Shaping a minibinder against a Brevibacillus borstelensis methyltransferase

The starting design is an 85-residue minibinder modelled against a class I SAM-dependent methyltransferase from Brevibacillus borstelensis, where it lays one of its β-strands alongside a strand of the target. All structures and outcomes described here are computed predictions, and none comes from an assay.

Target sequence, possibly a single domain of the enzyme: SKGCTSETKLGTFFAFPYFGGMFDFVVTSFALHHLTDDQKTLALAECKRVLKPGGRLVIADSMFADEEHRALHIRALLQAGRKEAVAEIEDEYYADRSKLVQNLQELGFRVQARQLTTYVHLIEAKLM

Starting binder sequence: MKIKIPLGVLALYNEEFKDKVPVYKDIKEAYKNAGDNRAVVLKDGEIILFNPLDEKNEDGSKMYLILKIKGKKLSEEVVSEKDLN

Predicted complex (target, then binder):
């Protein structure tokens, strides 16, 4: 039936106005890469707090798989003469997926990750 | 007043989007009206997060990430604007 409802809300990453254990899903898209590493750690912990046991955190964002992949990608762009593309990568924070996955595992999540485009990755983290 | 079973999804956007994210009735309306902004589609118990990407296809057409949540299932798809007409 049409009796099922859903809520979407705009909030800050550091202190959501919710009790703990409220959500089946927390989804963030294209918002984490703007944060510093310390801010990302705080944001992930806050996402964990508001998730129910068995809940999932979903992160879709601009990332590189790790620093080695970032460096190789930049080198390939320079070799192809794509200096404007390199400048864009250097001007923006791109998340380090390996660091995010490690942080999530340390918080107790079971993590799966996959790359969707050259720059966009999806992380799905289940809270056990 | 009706009793509704809440679907517990929290969608997070950065502080630059202080106004509420627009909500549309289907993906074609989101494509037509959201421009380069993120949007939500609520349809038939499904929550769809509609995300324009900075990346473009080689022909310059726009790309989008479509995240769908229904019940406890999540799916994702990257689509070209050519598929959304």
């Amino acid at each position: 039936s049409k009796g099922c409802t859903s809520e979407t809300k705009l909030g800050t990453f550091f202190a959501f106005p919710y009790f703990g254990g409220m959500f089946d899903f927390v989804v963030t898209s294209f918002a984490l890469h703007h944060l510093t590493d310390d801010q990302k750690t705080l944001a992930l912990a806050e996402c964990k707090r508001v998730l129910k046991p068995g809940g999932r955190l979903v992160i879709a964002d601009s990332m590189f798989a790790d620093e080695e992949h970032r460096a190789l990608h930049i080198r390939a762009l320079l070799q192809a003469g794509r200096k404007e593309a390199v400048a864009e990568i250097e001007d923006e924070y791109y998340a380090d997926r390996s660091k995010l996955v490690q942080n999530l595992q340390e918080l107790g999540f079971r993590v799966q990750a996959r790359q969707l485009t050259t720059y966009v990755h999806l992380i799905e983290a289940k809270l056990m | 007043m009706k009793i509704k079973i809440p679907l517990g999804v929290l969608a997070l956007y950065n502080e630059e989007f202080k106004d509420k994210v627009p909500v549309y009735k289907d993906i074609k309306e989101a494509y037509k009206n959201a421009g380069d902004n993120r949007a939500v589609v609520l349809k038939d118990g499904e929550i769809i997060l509609f995300n324009p990407l900075d990346e473009k296809n080689e022909d310059g057409s726009k790309m989008y990430l479509i995240l769908k949540i229904k019940g406890k299932k999540l799916s994702e798809e990257v689509v070209s604007e050519k598929d959304l007409n």

In the binder's second strand, G8, L10 and L12 form backbone hydrogen bonds with the target's D24, F25 and V27. The two leucines rest on a largely aromatic patch that includes target F13, F16, Y18 and F23. Binder V9, I69 and L74 gather around target F25, while binder E55, L65, E76 and V78 meet the target's R114 to Y119 stretch. Each mutant is made from the best design so far and compared with it, and every mutation is in the binder.

The first mutant combines L12F and E55A and comes out far behind in the prediction. Binder L12 had sat against target F13, F16, V26 and T28, and E55 had hydrogen-bonded to target T117, T118 and Y119. The mutant cannot be placed reliably, so its contacts are unknown. Phenylalanine may crowd the strand and alanine cannot make side-chain hydrogen bonds, but the two effects cannot be separated.

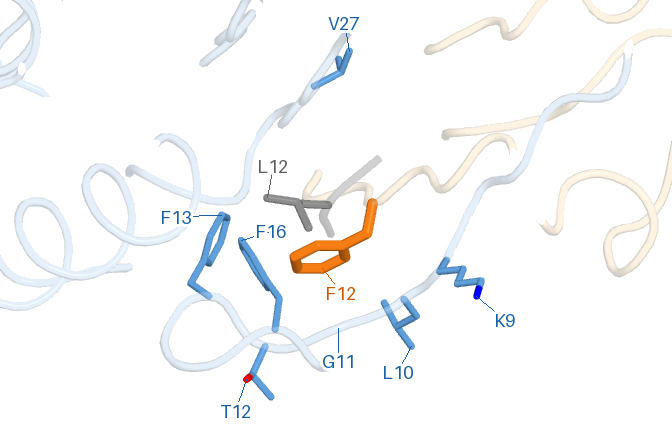
L12F laid onto the earlier pose near target F13, F16 and V27, with the old side chain gray, the new one orange and target residues blue. Throughout, dashed lines are the polar contacts of just the one model drawn; the text counts only contacts that most of the models share.

L12M alone is predicted to bind worse. The binder shifts, and methionine meets target Y18, F23 and V26, leaving leucine's neighbours F13, F16 and T28. The backbone bond to target V27 passes to binder A11, and G8 loses its bonds to target D24 and F25. This suggests that the longer, more flexible side chain lets the strand slip out of register.

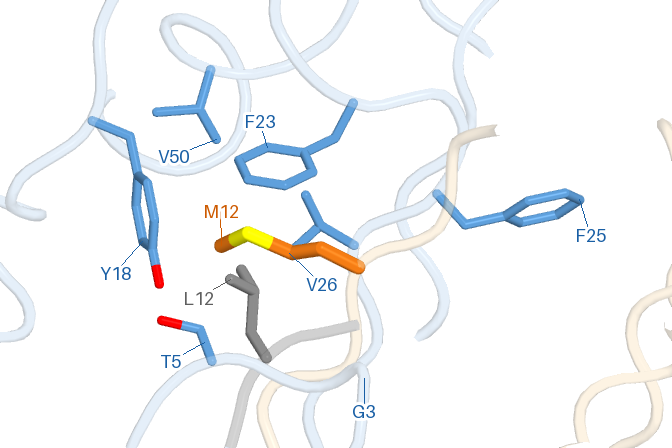
L12M near target Y18, F23 and V26, with the old binder laid onto the new pose.

Together, L42F and E55Y make a much poorer predicted binder. Position 42 has no lasting contact with the target as either residue. Tyrosine at 55 lies against target Y119 and V120 but makes none of glutamate's hydrogen bonds, and the binder moves. Ring contact may be a poor substitute for those bonds, although L42F could also contribute.

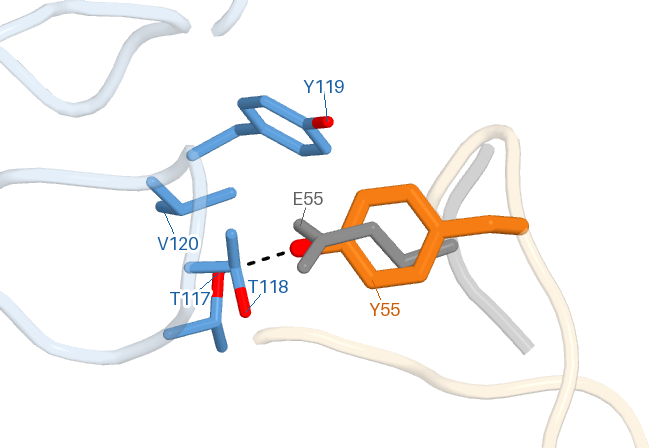
E55Y beside target T117, T118, Y119 and V120.

With L10M and L12H, the prediction falls far below the starting design. Both leucines had broad hydrophobic contact, whereas in the shifted pose methionine reaches only target F16 and histidine only target F23. Binder G8 again loses its backbone bonds, and A11 again pairs with target V27. A polar ring seems ill suited to this patch, though its share of the loss is unknown.

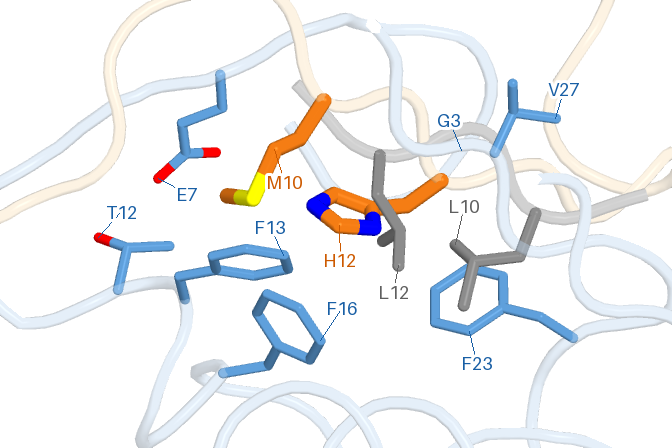
L10M and L12H near target F13, F16, F23 and V27, with the old binder laid onto the new pose.

G71N scores below the starting design in the prediction. The binder's loop glycine only grazed target F25, and asparagine makes no consistent contact in what is now a different pose. The contacts do not explain the loss, but the loop may rely on glycine's conformational freedom.

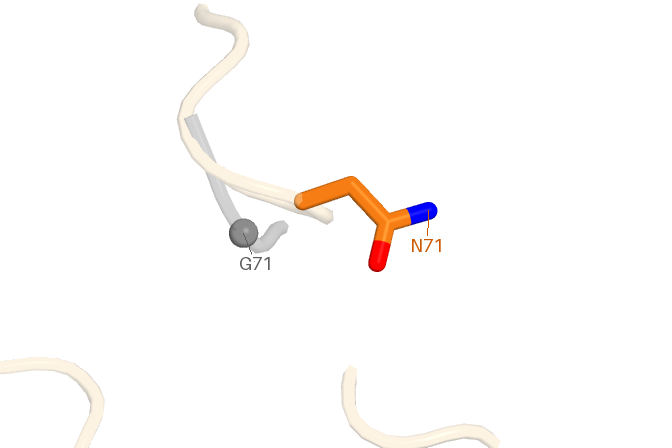
G71N, with no target residue close enough to be drawn.

The pair E55L and L74I is predicted to bind far worse. No dependable pose emerges, so only the old contacts can be read. Leucine cannot reproduce the side-chain hydrogen bonds of E55 to the target's T117 loop, and isoleucine changes the shape that L74 presented to target F25 and V58. Either could be responsible.

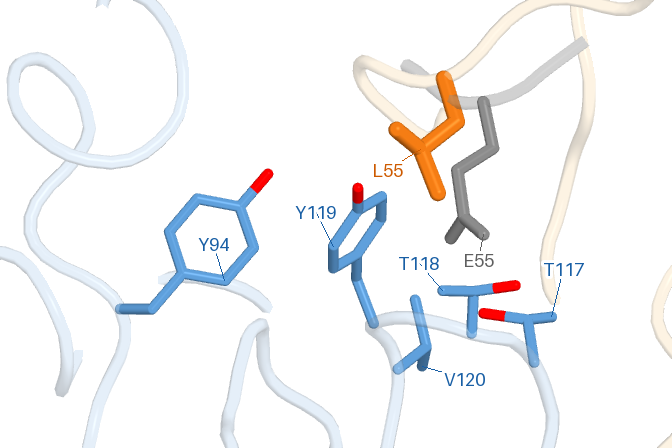
E55L near target T117, T118, Y119 and V120.

V9K comes out far behind in the prediction. Valine lay against target F25, but the lysine ends up at target S29 and F30, hydrogen-bonding to their backbone. Binder G8 loses its strand pairing and binder L10 leaves target Y18. A long, charged side chain probably suits the F25 ring poorly, and the new bonds evidently do not compensate for the displacement.

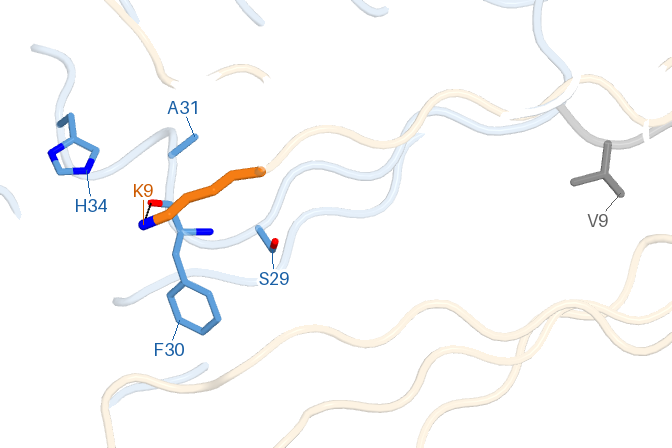
V9K near target S29, F30, A31 and H34, with the old binder laid onto the new pose.

The next mutant carries K2I and L7G and is predicted to bind better. Neither original residue had a lasting contact with the target. Isoleucine now rests against target T12 and F16, glycine just brushes target D24, and as the pose adjusts binder K4 settles against target Y18 and F23. The binder's first strand thus joins the interface. A hydrophobic side chain could help it cover the aromatic patch, and glycine could ease the turn that follows, but neither is tested alone. Both mutations are carried forward in the new best design so far.

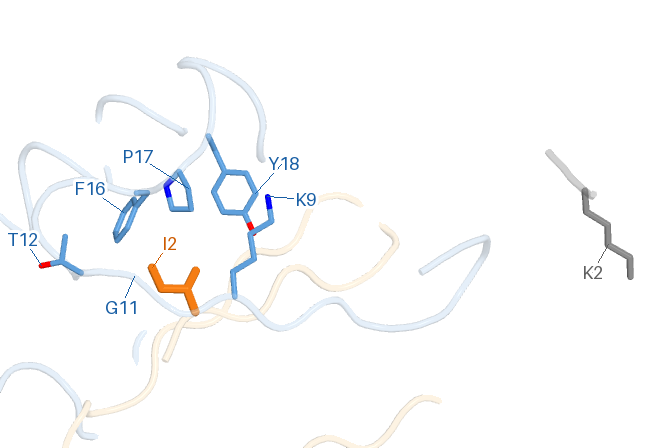
K2I near target T12, F16, P17 and Y18, with the old binder laid onto the new pose.

Against that design, N14P is a far poorer predicted binder. Asparagine touched target A31, while proline makes no sustained contact. The backbone bonds to target D24 and F25 pass from binder G8 to G7, and binder V9 leaves F25. Proline lacks an amide hydrogen and restricts the backbone, so it plausibly distorts the strand and upsets its register.

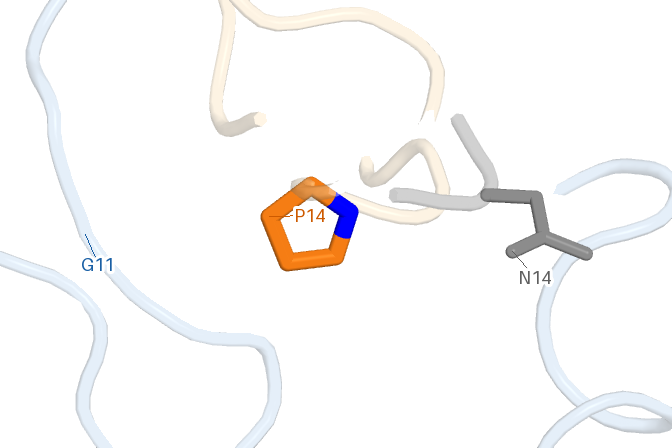
N14P near target G11, with the old binder laid onto the new pose.

L74F leaves predicted binding about the same. Phenylalanine keeps leucine's contacts with target F25 and V58 and also reaches target L122. The site appears to have room for a larger hydrophobic group without rewarding it, and leucine is retained.

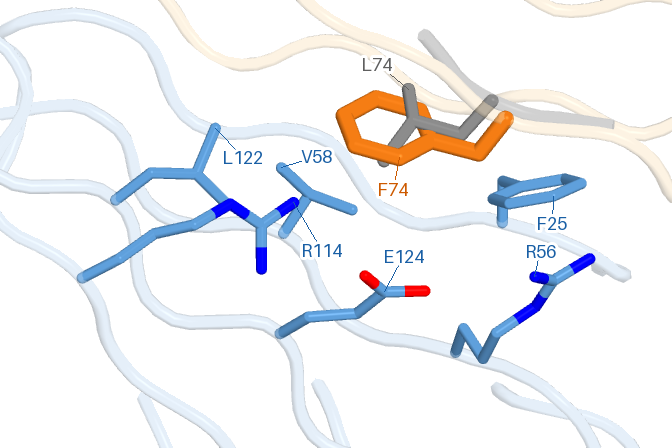
L74F among target F25, V58, L122 and E124.

L12V comes out ahead in the prediction. Valine preserves leucine's contacts with target F13, F16 and T28 and the backbone bond to V27, and adds a backbone bond to target S29. Elsewhere, binder I2 gains a backbone bond to target E7 and contact with P17, while binder L53 loses touch with target V120. Valine is short, β-branched and favours strands, so it may let the two backbones pair further along, where the longer methionine seemed to make them slip. L12V joins K2I and L7G in the best design so far.

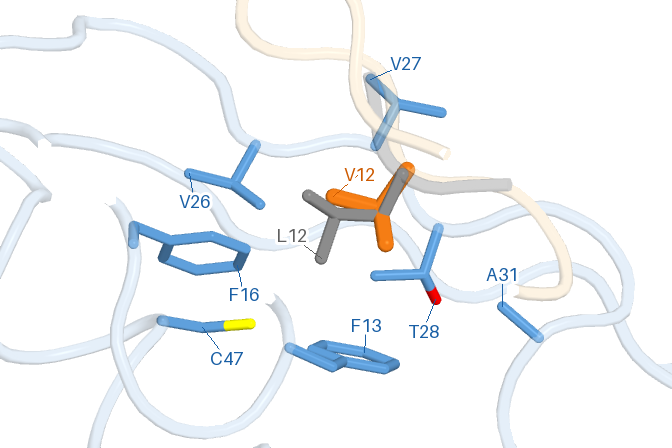
L12V near target F13, F16, V27 and T28.

Adding K4L and K72D gives a design predicted to bind much worse. Binder K4 had a backbone bond to target T5 and lay against Y18 and F23, of which leucine keeps only F23. Aspartate at 72 keeps the backbone bond to target R56 but loses lysine's salt bridge with target D24, bringing a like charge instead. The pose shifts and binder I2 leaves target E7 and P17. Both mutations may contribute.

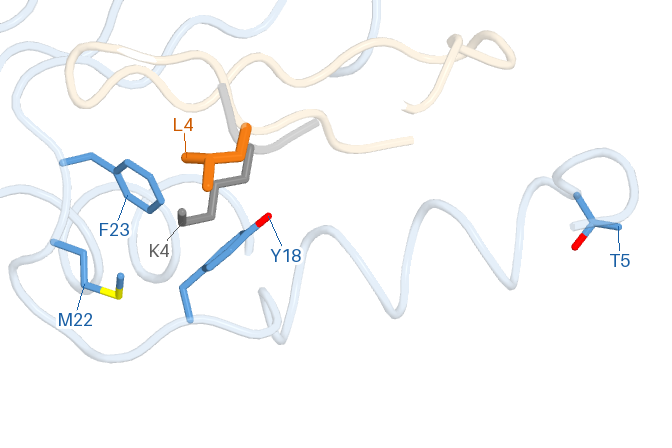
K4L near target T5, Y18, M22 and F23.

K4M by itself also comes out behind in the prediction. Methionine still lies against target Y18 and F23, yet the backbone bonds from binder positions 4 and 2 to target T5 and E7 disappear, as do the contacts of binder I3 and I5 with target C4. Lysine may suit this position because its aliphatic stem can cover the rings while its charged tip stays solvated, a combination that neither methionine nor leucine offers.

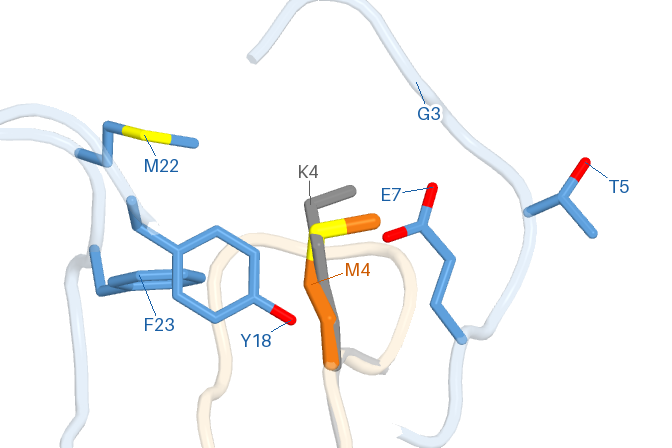
K4M near target T5, E7, Y18 and F23.

L10V yields a poorer predicted binder. Valine maintains the backbone bonds to target F25 and V27 and the contacts with F23 and V26, but no longer reaches target F16 or Y18. Binder I2 also parts from target E7. The shortening that helped at position 12 apparently leaves the aromatic patch underfilled here.

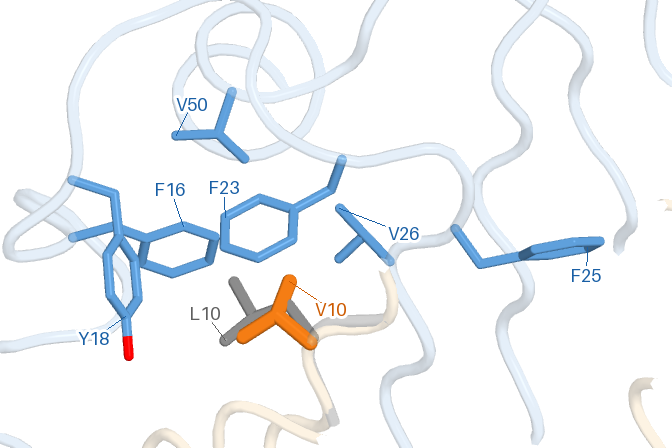
L10V among target F16, Y18, F23 and V26.

The combination of L10S and R38E scores far below the best design so far in the prediction. The binder shifts, and serine hydrogen-bonds to target T28, giving up leucine's aromatic contacts and its backbone pairing. Arginine had only skimmed target S29 and F30, and glutamate finds no regular partner. Given the result with valine, a small polar residue at 10 is a likely cause, although R38E may add to it.

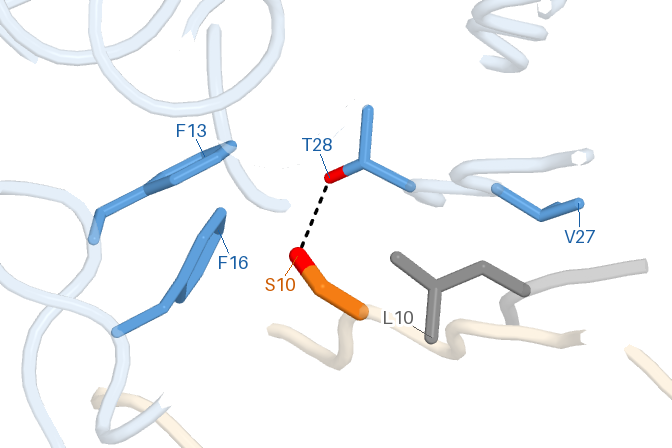
L10S near target F13, F16, V27 and T28, with the old binder laid onto the new pose.

K25E is predicted to bind worse. The binder's loop lysine had only a marginal contact with target K2, and glutamate makes no lasting one, despite a charge that might seem complementary. Binder I2 loses target E7 and P17. The local contacts offer little explanation, so the effect may be indirect.

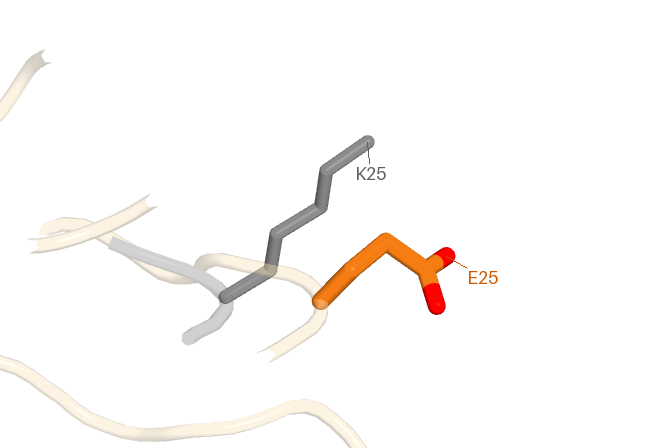
K25E with the old binder laid onto the new pose and no target residue close enough to be drawn.

R38I comes out behind in the prediction. Arginine's light contact with target S29 and F30 is gone, and isoleucine supplies nothing in its place. Binder I2 again loses target E7, and binder I3 loses target C4. The first strand's hold seems easily disturbed, though the contacts do not show how position 38 affects it.

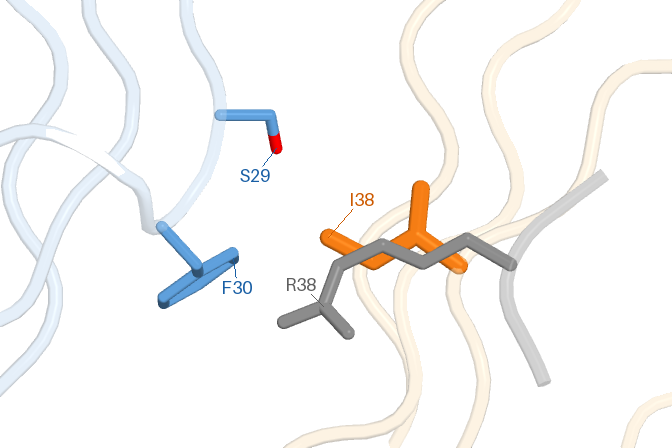
R38I near target S29 and F30.

The best design overall carries K2I, L7G and L12V. It is predicted to bind far better than the starting design, and its interface is modelled with confidence.

Final binder sequence: MIIKIPGGVLAVYNEEFKDKVPVYKDIKEAYKNAGDNRAVVLKDGEIILFNPLDEKNEDGSKMYLILKIKGKKLSEEVVSEKDLN

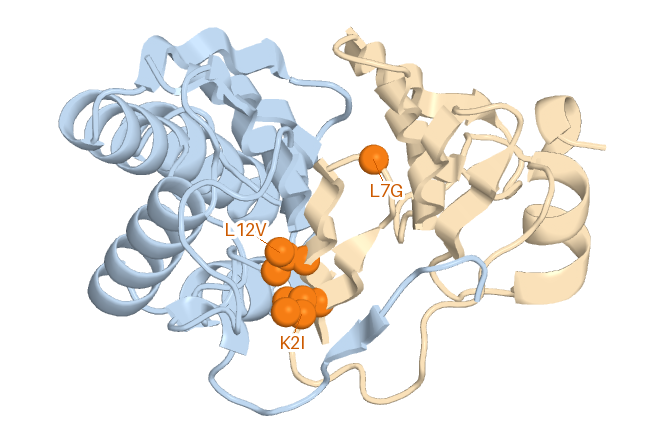
The final complex, with the target pale blue, the binder pale orange and the side chains that differ from the start as orange spheres.

For this target, the predictions favour a binder whose G8, L10 and V12 pair in register with the target backbone from D24 to S29. The side chains along that strand need to be hydrophobic and matched in size: valine at 9 against target F25, leucine at 10 to reach target F16 and Y18, and the shorter valine at 12 beside target F13 and T28. They also favour a first strand that pairs with target T5 and E7 and covers the same aromatic patch, with lysine at 4 and with isoleucine at 2 accompanied by glycine at 7.

Around this core, binder position 74 accepts leucine or phenylalanine against target F25 and V58. Binder E55 at the target's T117 loop and K72 opposite target D24 are sensible to keep, although they were changed only alongside other residues, and the salt bridge from binder E76 to target R114 is untested. The predictions argue against charge or proline in the pairing strand, longer side chains at 12, shorter ones at 10 and purely hydrophobic ones at 4. They also favour leaving binder K25, R38 and G71 alone, since a loop residue with little direct contact can still influence how the whole binder sits.